Shaping a nanobody against a Tsi6 domain-containing protein

The site on this Tsi6 domain-containing protein from Gammaproteobacteria poses a problem of mixed chemistry. Its largely helical surface sets acidic side chains among histidines, leucines and aromatic rings, so a binder must cover oily patches without stranding polar groups away from water. All structures and binding effects described here are computed, and none is measured.

Target sequence: MTATDRLSLLQYEHLGLDDVAAAEFKVALGELRKLALGDRYEHHAALHLGDIAEAENRQQLDQTKNWGIGFLQGLTCAQTLTEEQVRALRGVFQAAAKRSLARMPG

Starting nanobody: EVQLVESGGGLVQPGGSLRLSCAASGSTSGTHYSAWYRQAPGKGRELVAGIRRTGRIYYADSVKGRFTISRDNAKNTLYLQMNSLRPEDTAVYYCAFLITDDATYTIYDYWGQGTLVTVSS

A model of the two together, with the target as the first chain:
Amino acid sequence: MTATDRLSLLQYEHLGLDDVAAAEFKVALGELRKLALGDRYEHHAALHLGDIAEAENRQQLDQTKNWGIGFLQGLTCAQTLTEEQVRALRGVFQAAAKRSLARMPG
Amino acid sequence: EVQLVESGGGLVQPGGSLRLSCAASGSTSGTHYSAWYRQAPGKGRELVAGIRRTGRIYYADSVKGRFTISRDNAKNTLYLQMNSLRPEDTAVYYCAFLITDDATYTIYDYWGQGTLVTVSS
Repeated sequence: MTATDRLSLLQYEHLGLDDVAAAEFKVALGELRKLALGDRYEHHAALHLGDIAEAENRQQLDQTKNWGIGFLQGLTCAQTLTEEQVRALRGVFQAAAKRSLARMPG
Repeated sequence: EVQLVESGGGLVQPGGSLRLSCAASGSTSGTHYSAWYRQAPGKGRELVAGIRRTGRIYYADSVKGRFTISRDNAKNTLYLQMNSLRPEDTAVYYCAFLITDDATYTIYDYWGQGTLVTVSS
């Protein structure tokens, strides 16, 4: 298996996102890329954003938000990114969650 | 290291059924996504069905209502029940696991070697 066979959120049609979730994910991915965090953290964060965009109900949204919070806390504790980078990333996650919530209880 | 072994493929008549299994060996903690893909001769690989760690299940439109994906976490096995098979379903079927490592923020893509499904009268 090579890196070119990777299941990546950058190939979001292969993640089975519906049209609405895919559109919201694309917006969030654009915001994430502007942070220029580097591939490792960008790809990992994108997985969380895909989960948030795909949430169908409040329970799923809360679950995916909590996973994202844990990811952000891990970055903070390890001092992997600057405080400013973590704050910006938190904003991206919060905006994604807000868009997903606005679809509900749709 | 994770190894995936598919089984259950074979030759079947249109309208028939097959059940594919994908046994995972090694540590699968951190599995974010597990799925079945297929590739017909001369075509690109396409997603057939997938399960997210949230439990959300996806099916391609071409298989919806006929195929069922499921996972047995105790056995580390992913299944695809294929009913009402059509000649268009003929392909090599691959299982795939996307596994994250939280300690290194690394994403691993694991693929099986594939199992051939032939639907022919």

Numbering runs sequentially along each chain, not by an antibody scheme. Every swap is made in the binder, on the best design so far, and is carried forward only if the new design improves on it.

1. Binder Arg53, in CDR2, forms a salt bridge with target Asp51 and rests against Trp67. Binder Tyr58 touches target Gly16, while binder Tyr110 has no steady partner. Is this binder improved by p.Arg53Tyr, p.Tyr58Asp and p.Tyr110Arg? Prediction: It appears not; binding worsens sharply. No reliable pose emerges. Losing the salt bridge may contribute, but the swaps cannot be judged separately.

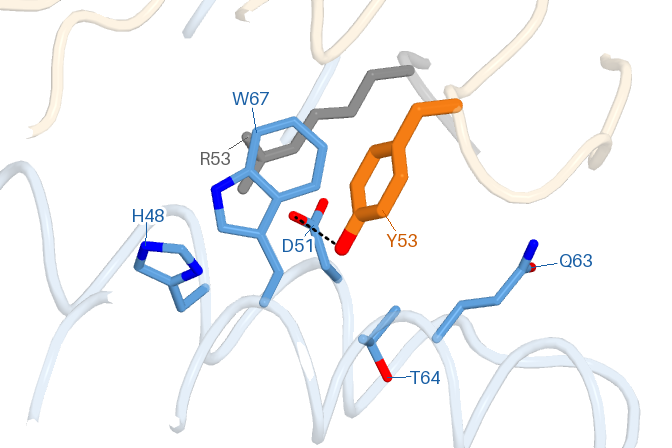
The p.Arg53Tyr swap, old side chain gray and new orange, with target residues including Asp51 and Trp67 in blue. The close-ups each come from a single predicted structure, whose polar contacts are dashed; the text follows the consensus of the predictions, so the two can differ.

2. Binder Tyr33 touches target Leu15, and binder Thr54 touches target Trp67. Binder Arg52 pairs with target Asp51, meets Glu54 and hydrogen-bonds to the Leu15 backbone. True or false: combining p.Tyr33Arg, p.Arg52Ile and p.Thr54Lys strengthens binding. Prediction: False; binding gets weaker. The binder cannot be placed with confidence. New charges beside leucine and tryptophan may be poorly accommodated.

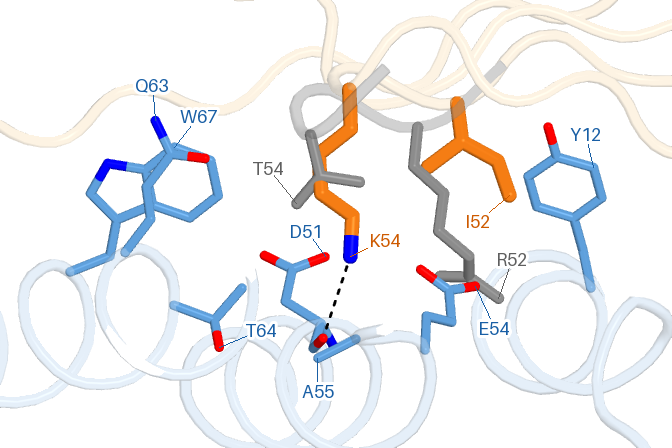
The p.Thr54Lys and p.Arg52Ile swaps with target Asp51, Glu54 and Trp67.

3. In CDR3, binder Tyr105 lies against target Arg40, Tyr41, Phe71 and Leu75, while binder Asp101 and Asp102 graze target His44. Binder Arg52 pairs with target Asp51. Do p.Arg52Thr, p.Asp101Glu, p.Asp102Asn and p.Tyr105Lys disrupt association with the target? Prediction: Yes, severely. No dependable pose is found, though lysine seems a poor substitute for a ring in a largely hydrophobic pocket.

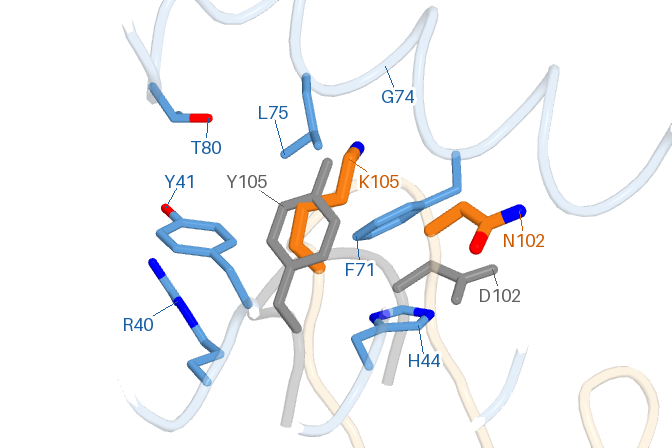
The p.Tyr105Lys and p.Asp102Asn swaps with target Tyr41, His44, Phe71 and Leu75.

4. Binder Tyr105 occupies that same pocket, Ala103 has no steady contact, and Asp109 touches target Arg6 and hydrogen-bonds to its backbone. Is this binder improved by p.Ala103Ser, p.Tyr105Phe and p.Asp109Leu? Prediction: It appears so. Binder Phe105 keeps the ring's contacts and adds target Gly74 and Ala78, while binder Ser103 and Leu109 have no steady partners. Shedding the hydroxyl may let the ring settle better, although that swap is not isolated. All three are carried forward.

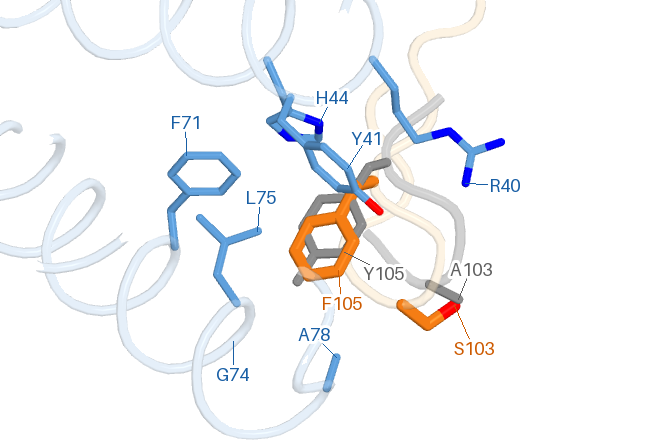
The p.Tyr105Phe and p.Ala103Ser swaps with target Phe71, Gly74, Leu75 and Ala78.

5. Binder Arg52 now forms salt bridges with target Asp51 and Glu54. True or false: p.Arg52Asn strengthens binding. Prediction: False; binding is essentially unchanged. The asparagine hydrogen-bonds to target Glu54 and binder Thr54 reaches target Gln60, while the binder's framework Leu47 leaves target Leu15. Gains may offset losses.

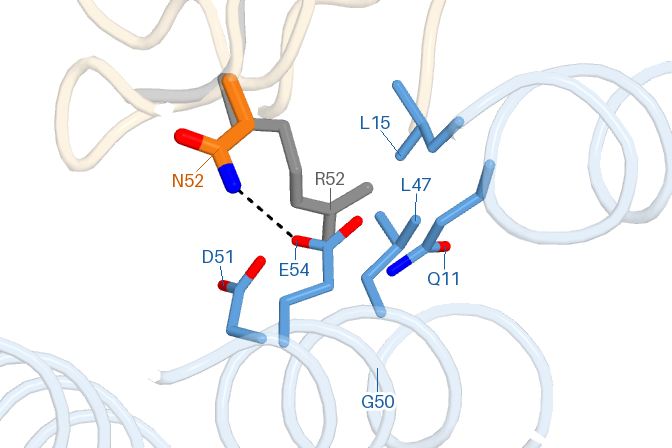
The p.Arg52Asn swap with target Leu15, Asp51 and Glu54.

6. Binder Arg52 pairs with those two acids, Phe105 fills its pocket, and Thr106 brushes target His44. Do p.Arg52Trp, p.Phe105Ile and p.Thr106Tyr disrupt association? Prediction: Yes, association is weakened. In a shifted pose, binder Trp52 meets target Leu15 and Glu54, and binder Tyr106 grazes target Arg6. Binder Ile105 retains target Arg40 and bonds through its backbone to target His44, but loses the pocket's hydrophobic walls, a plausible cause of the decline.

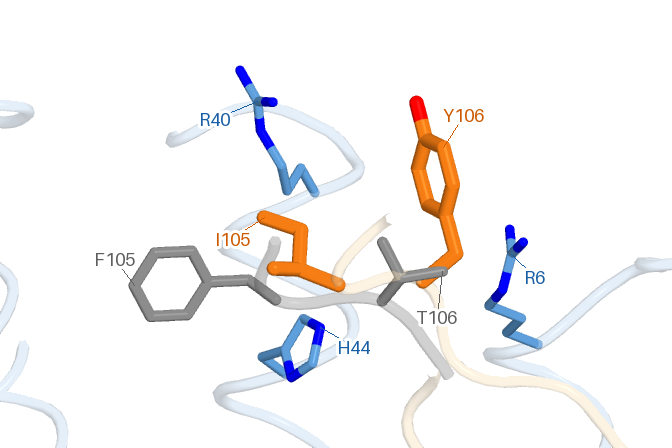
The p.Phe105Ile and p.Thr106Tyr swaps with target Arg6, Arg40 and His44, the old binder overlaid on the new pose.

7. In the best design so far, binder Arg52 still bridges target Asp51 and Glu54. Is this binder improved by p.Arg52Gly? Prediction: It appears not; binding hardly changes. Glycine makes no lasting contact, and binder Arg56 gains a hydrogen bond to the target's Gly16 backbone. Arg52 seems dispensable in this binder, perhaps because neighbouring arginines also engage those acids.

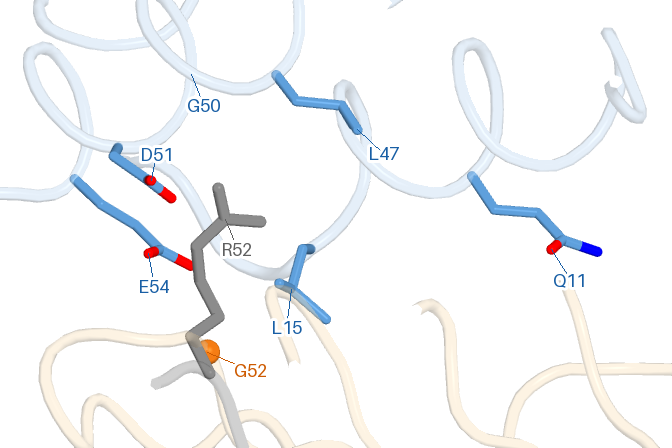
The p.Arg52Gly swap with target Gly50, Asp51 and Glu54.

8. Binder Arg52, Arg53 and Arg56 collectively pair with target Asp18, Asp51, Glu54 and Glu56. Binder Tyr58 covers target Leu15 and Gly16. True or false: combining p.Arg52Thr, p.Arg53Gly, p.Arg56Gly and p.Tyr58Arg strengthens binding. Prediction: False; binding gets much weaker. The pose is uncertain. Removing all three arginines probably leaves the acidic patch unmatched, despite the new one nearby.

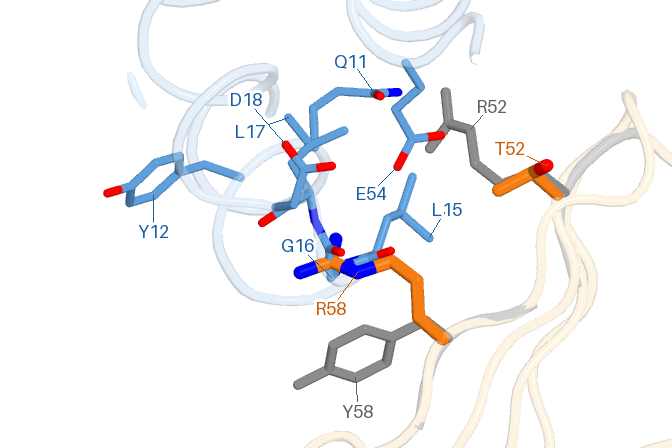
The p.Arg52Thr and p.Tyr58Arg swaps with target Leu15, Asp18 and Glu54, the variant overlaid on the earlier pose.

9. Binder Arg53 engages target Asp51 and Trp67. Binder Thr100 touches target His44, which binder Asp101 only skims, and binder Ile107 spans target His43, His44 and Leu47. Do p.Arg53Ile, p.Thr100Ser, p.Asp101Leu and p.Ile107Leu disrupt association? Prediction: Yes, association is disrupted. The pose moves, and binder Ile53 keeps only target Trp67. Binder Ser100 scarcely reaches target His44, binder Leu101 lacks a partner, and binder Leu107 misses target His43. Both the lost salt bridge and looser packing may matter.

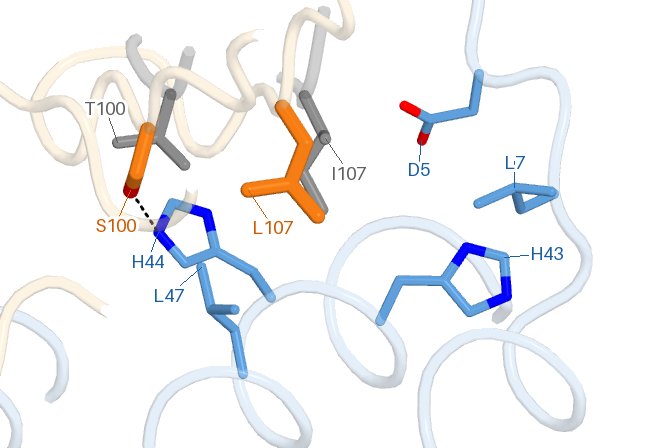
The p.Ile107Leu and p.Thr100Ser swaps with target His43, His44 and Leu47.

10. Binder Thr54 touches target Trp67, and the binder's Thr104 backbone bonds to target Arg40. Binder Thr106 skims target His44, while binder Ile107 spans target His43, His44 and Leu47. Is this binder improved by p.Thr54Leu, p.Thr104Asp, p.Thr106Arg and p.Ile107Val? Prediction: It appears so. Binder Leu54 spreads across target Glu54, Gln60, Thr64 and Trp67, and binder Asp104 and Val107 preserve the earlier contacts. Binder Arg106 lies against target Arg40 despite their like charges. The leucine's broader packing may outweigh that repulsion, but credit belongs to the set, which is carried forward.

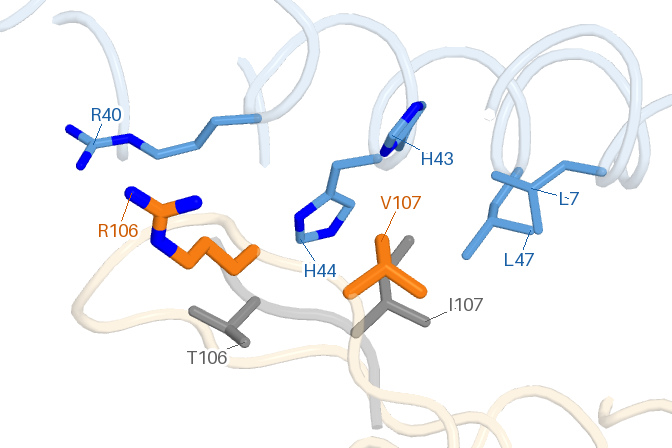
The p.Ile107Val and p.Thr106Arg swaps with target Arg40, His43, His44 and Leu47.

11. Binder Tyr58 now rests against target Glu13. True or false: p.Tyr58Phe strengthens binding. Prediction: False; binding stays about the same. The phenylalanine touches target His14 instead, and the hydroxyl seems to contribute little here.

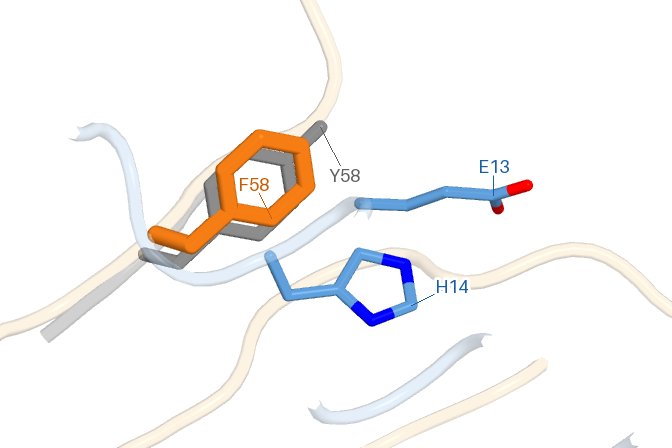
The p.Tyr58Phe swap with target Glu13 and His14.

12. Binder Tyr33, in CDR1, now touches and hydrogen-bonds to target His14. Does p.Tyr33Leu disrupt association? Prediction: No, association is promoted. The pose shifts, bringing binder Leu33 and Leu47 against target Leu15. Binder His32 gains target Tyr12, and the binder's framework Tyr37 hydrogen-bonds to target Gln11. The smaller, nonpolar side chain probably permits a closer fit, and it is carried forward.

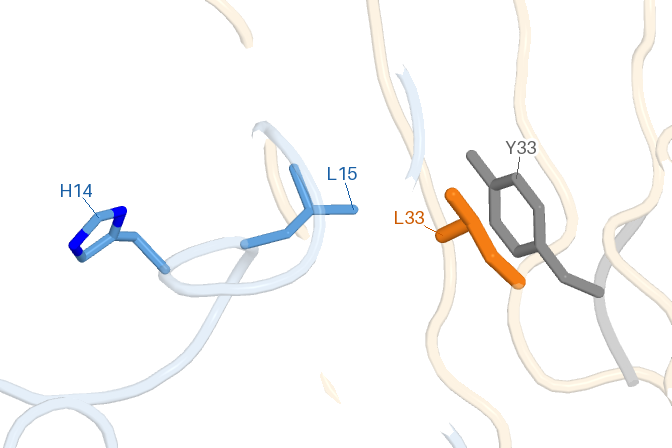
The p.Tyr33Leu swap with target His14 and Leu15.

13. Binder Arg53 engages target Asp51 and Trp67, and binder Leu98 meets target Leu47. Binder Phe105 fills its pocket, with binder Arg106 beside target Arg40. Is this binder improved by p.Arg53Lys, p.Leu98Ile, p.Phe105Leu and p.Arg106Tyr? Prediction: It appears not; binding worsens greatly. The pose changes. Binder Lys53 and Tyr106 keep their predecessors' partners, but Ile98 moves to target Leu7. Binder Leu105 loses target Phe71, Gly74, Leu75 and Ala78, again suggesting, without isolating the cause, that the pocket prefers a ring.

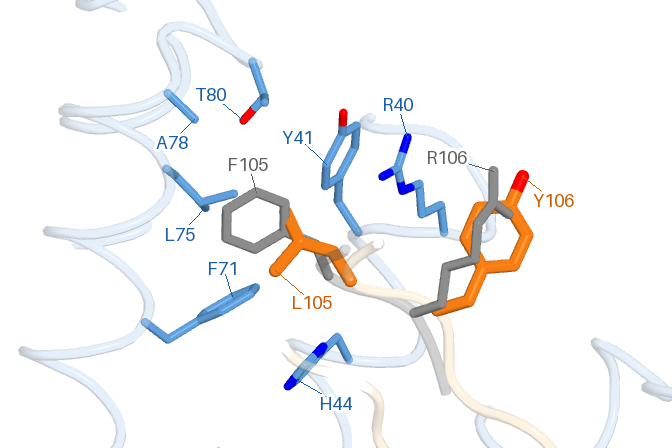
The p.Phe105Leu and p.Arg106Tyr swaps with target Arg40, Tyr41, Phe71 and Leu75.

14. Binder Arg52 now hydrogen-bonds to target Tyr12, Leu15 and Gly50 and pairs with Glu54. Binder Leu54 covers the patch beside target Trp67, and binder Leu109 touches target Thr4. True or false: combining p.Arg52Lys, p.Leu54Thr and p.Leu109Asp strengthens binding. Prediction: False; binding gets far weaker. Binder Lys52 pairs with target Asp51 and Glu54 but lacks those hydrogen bonds, and binder Arg53 loses its salt bridge. Binder Thr54 reaches only target Trp67, while binder Asp109 meets target Leu7. A poorer CDR2 fit is the likely cost.

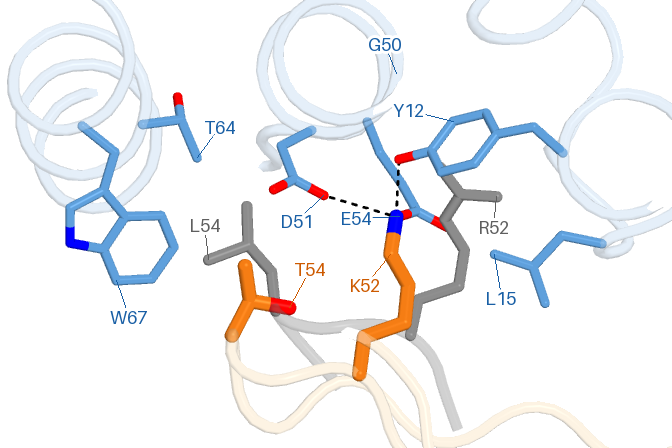
The p.Arg52Lys and p.Leu54Thr swaps with target Tyr12, Asp51, Glu54 and Trp67.

15. Binder His32, in CDR1, sits against target Tyr12 and Leu47, hydrogen-bonding to the latter's backbone and to target Asp51. Does p.His32Tyr disrupt association? Prediction: Yes, strongly. The tyrosine only touches target Leu47, and binder Arg52 loses its hydrogen bonds to target Tyr12. The larger ring probably cannot reproduce histidine's compact bonding geometry.

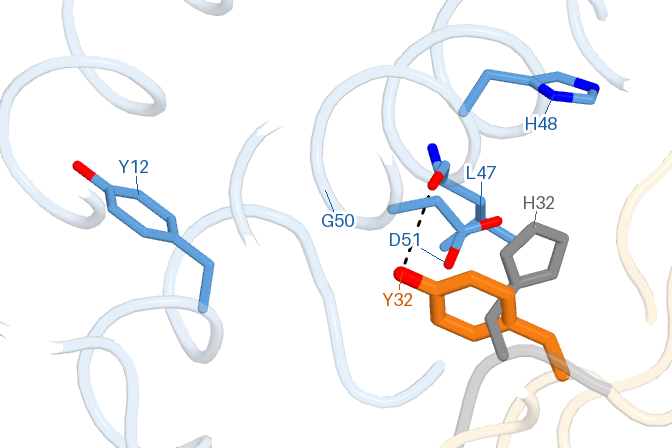
The p.His32Tyr swap with target Tyr12, Leu47 and Asp51.

16. Binder Leu54 contacts target Glu54, Ala55, Gln60, Thr64 and Trp67, and its backbone bonds to target Glu54 and Gln60. Is this binder improved by p.Leu54Gln? Prediction: It appears not; binding worsens markedly. Glutamine retains only target Trp67, the pose shifts, and binder Tyr37 loses its bond to target Gln11. Like threonine, this polar residue seems unable to match leucine's packing.

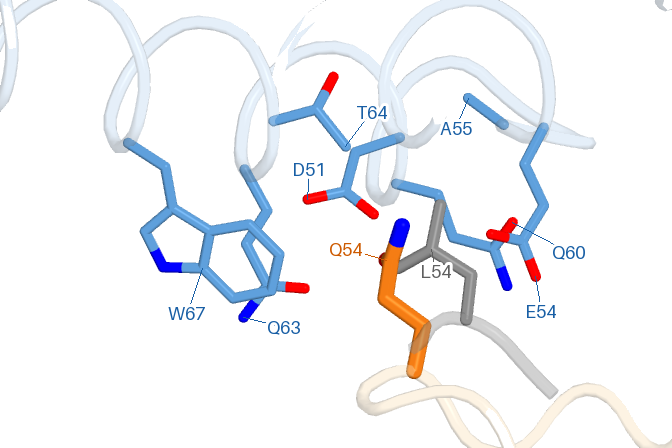
The p.Leu54Gln swap with target Ala55, Gln60, Thor64 and Trp67.

Design 12 is the best overall, with a confidently modelled interface and predicted binding far better than at the start. It carries p.Tyr33Leu, p.Thr54Leu, p.Ala103Ser, p.Thr104Asp, p.Tyr105Phe, p.Thr106Arg, p.Ile107Val and p.Asp109Leu.

Final sequence: EVQLVESGGGLVQPGGSLRLSCAASGSTSGTHLSAWYRQAPGKGRELVAGIRRLGRIYYADSVKGRFTISRDNAKNTLYLQMNSLRPEDTAVYYCAFLITDDSDFRVYLYWGQGTLVTVSS

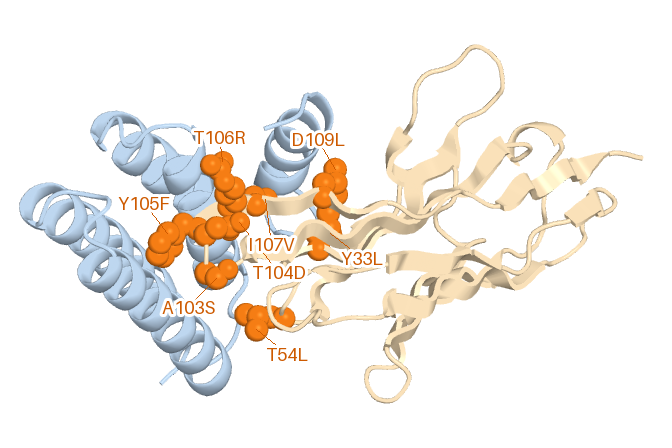
The whole final complex, target pale blue and binder pale orange, with side chains that differ from the start as orange spheres.

The predictions favor three nonpolar binder anchors: Leu33 against target Leu15, Leu54 beside target Thr64 and Trp67, and Phe105 in the pocket of target Tyr41, Phe71 and Leu75. Single swaps support the two leucines, whereas the case for the ring rests on combined swaps. Binder Leu98, Thr100 and Val107 complete the packing around target His44 and Leu47.

For the target's acidic patch, the predictions favor binder His32 and an arginine-rich CDR2 at positions 52, 53 and 56. Binder Arg52 is replaceable in an earlier design, and its later hydrogen-bond network is never tested alone. Binder position 58 accepts tyrosine or phenylalanine. The predictions argue against tyrosine at 32 and glutamine at 54 and, less directly, against other polar residues at 54, a nonaromatic residue at 105, or removing the CDR2 arginines together.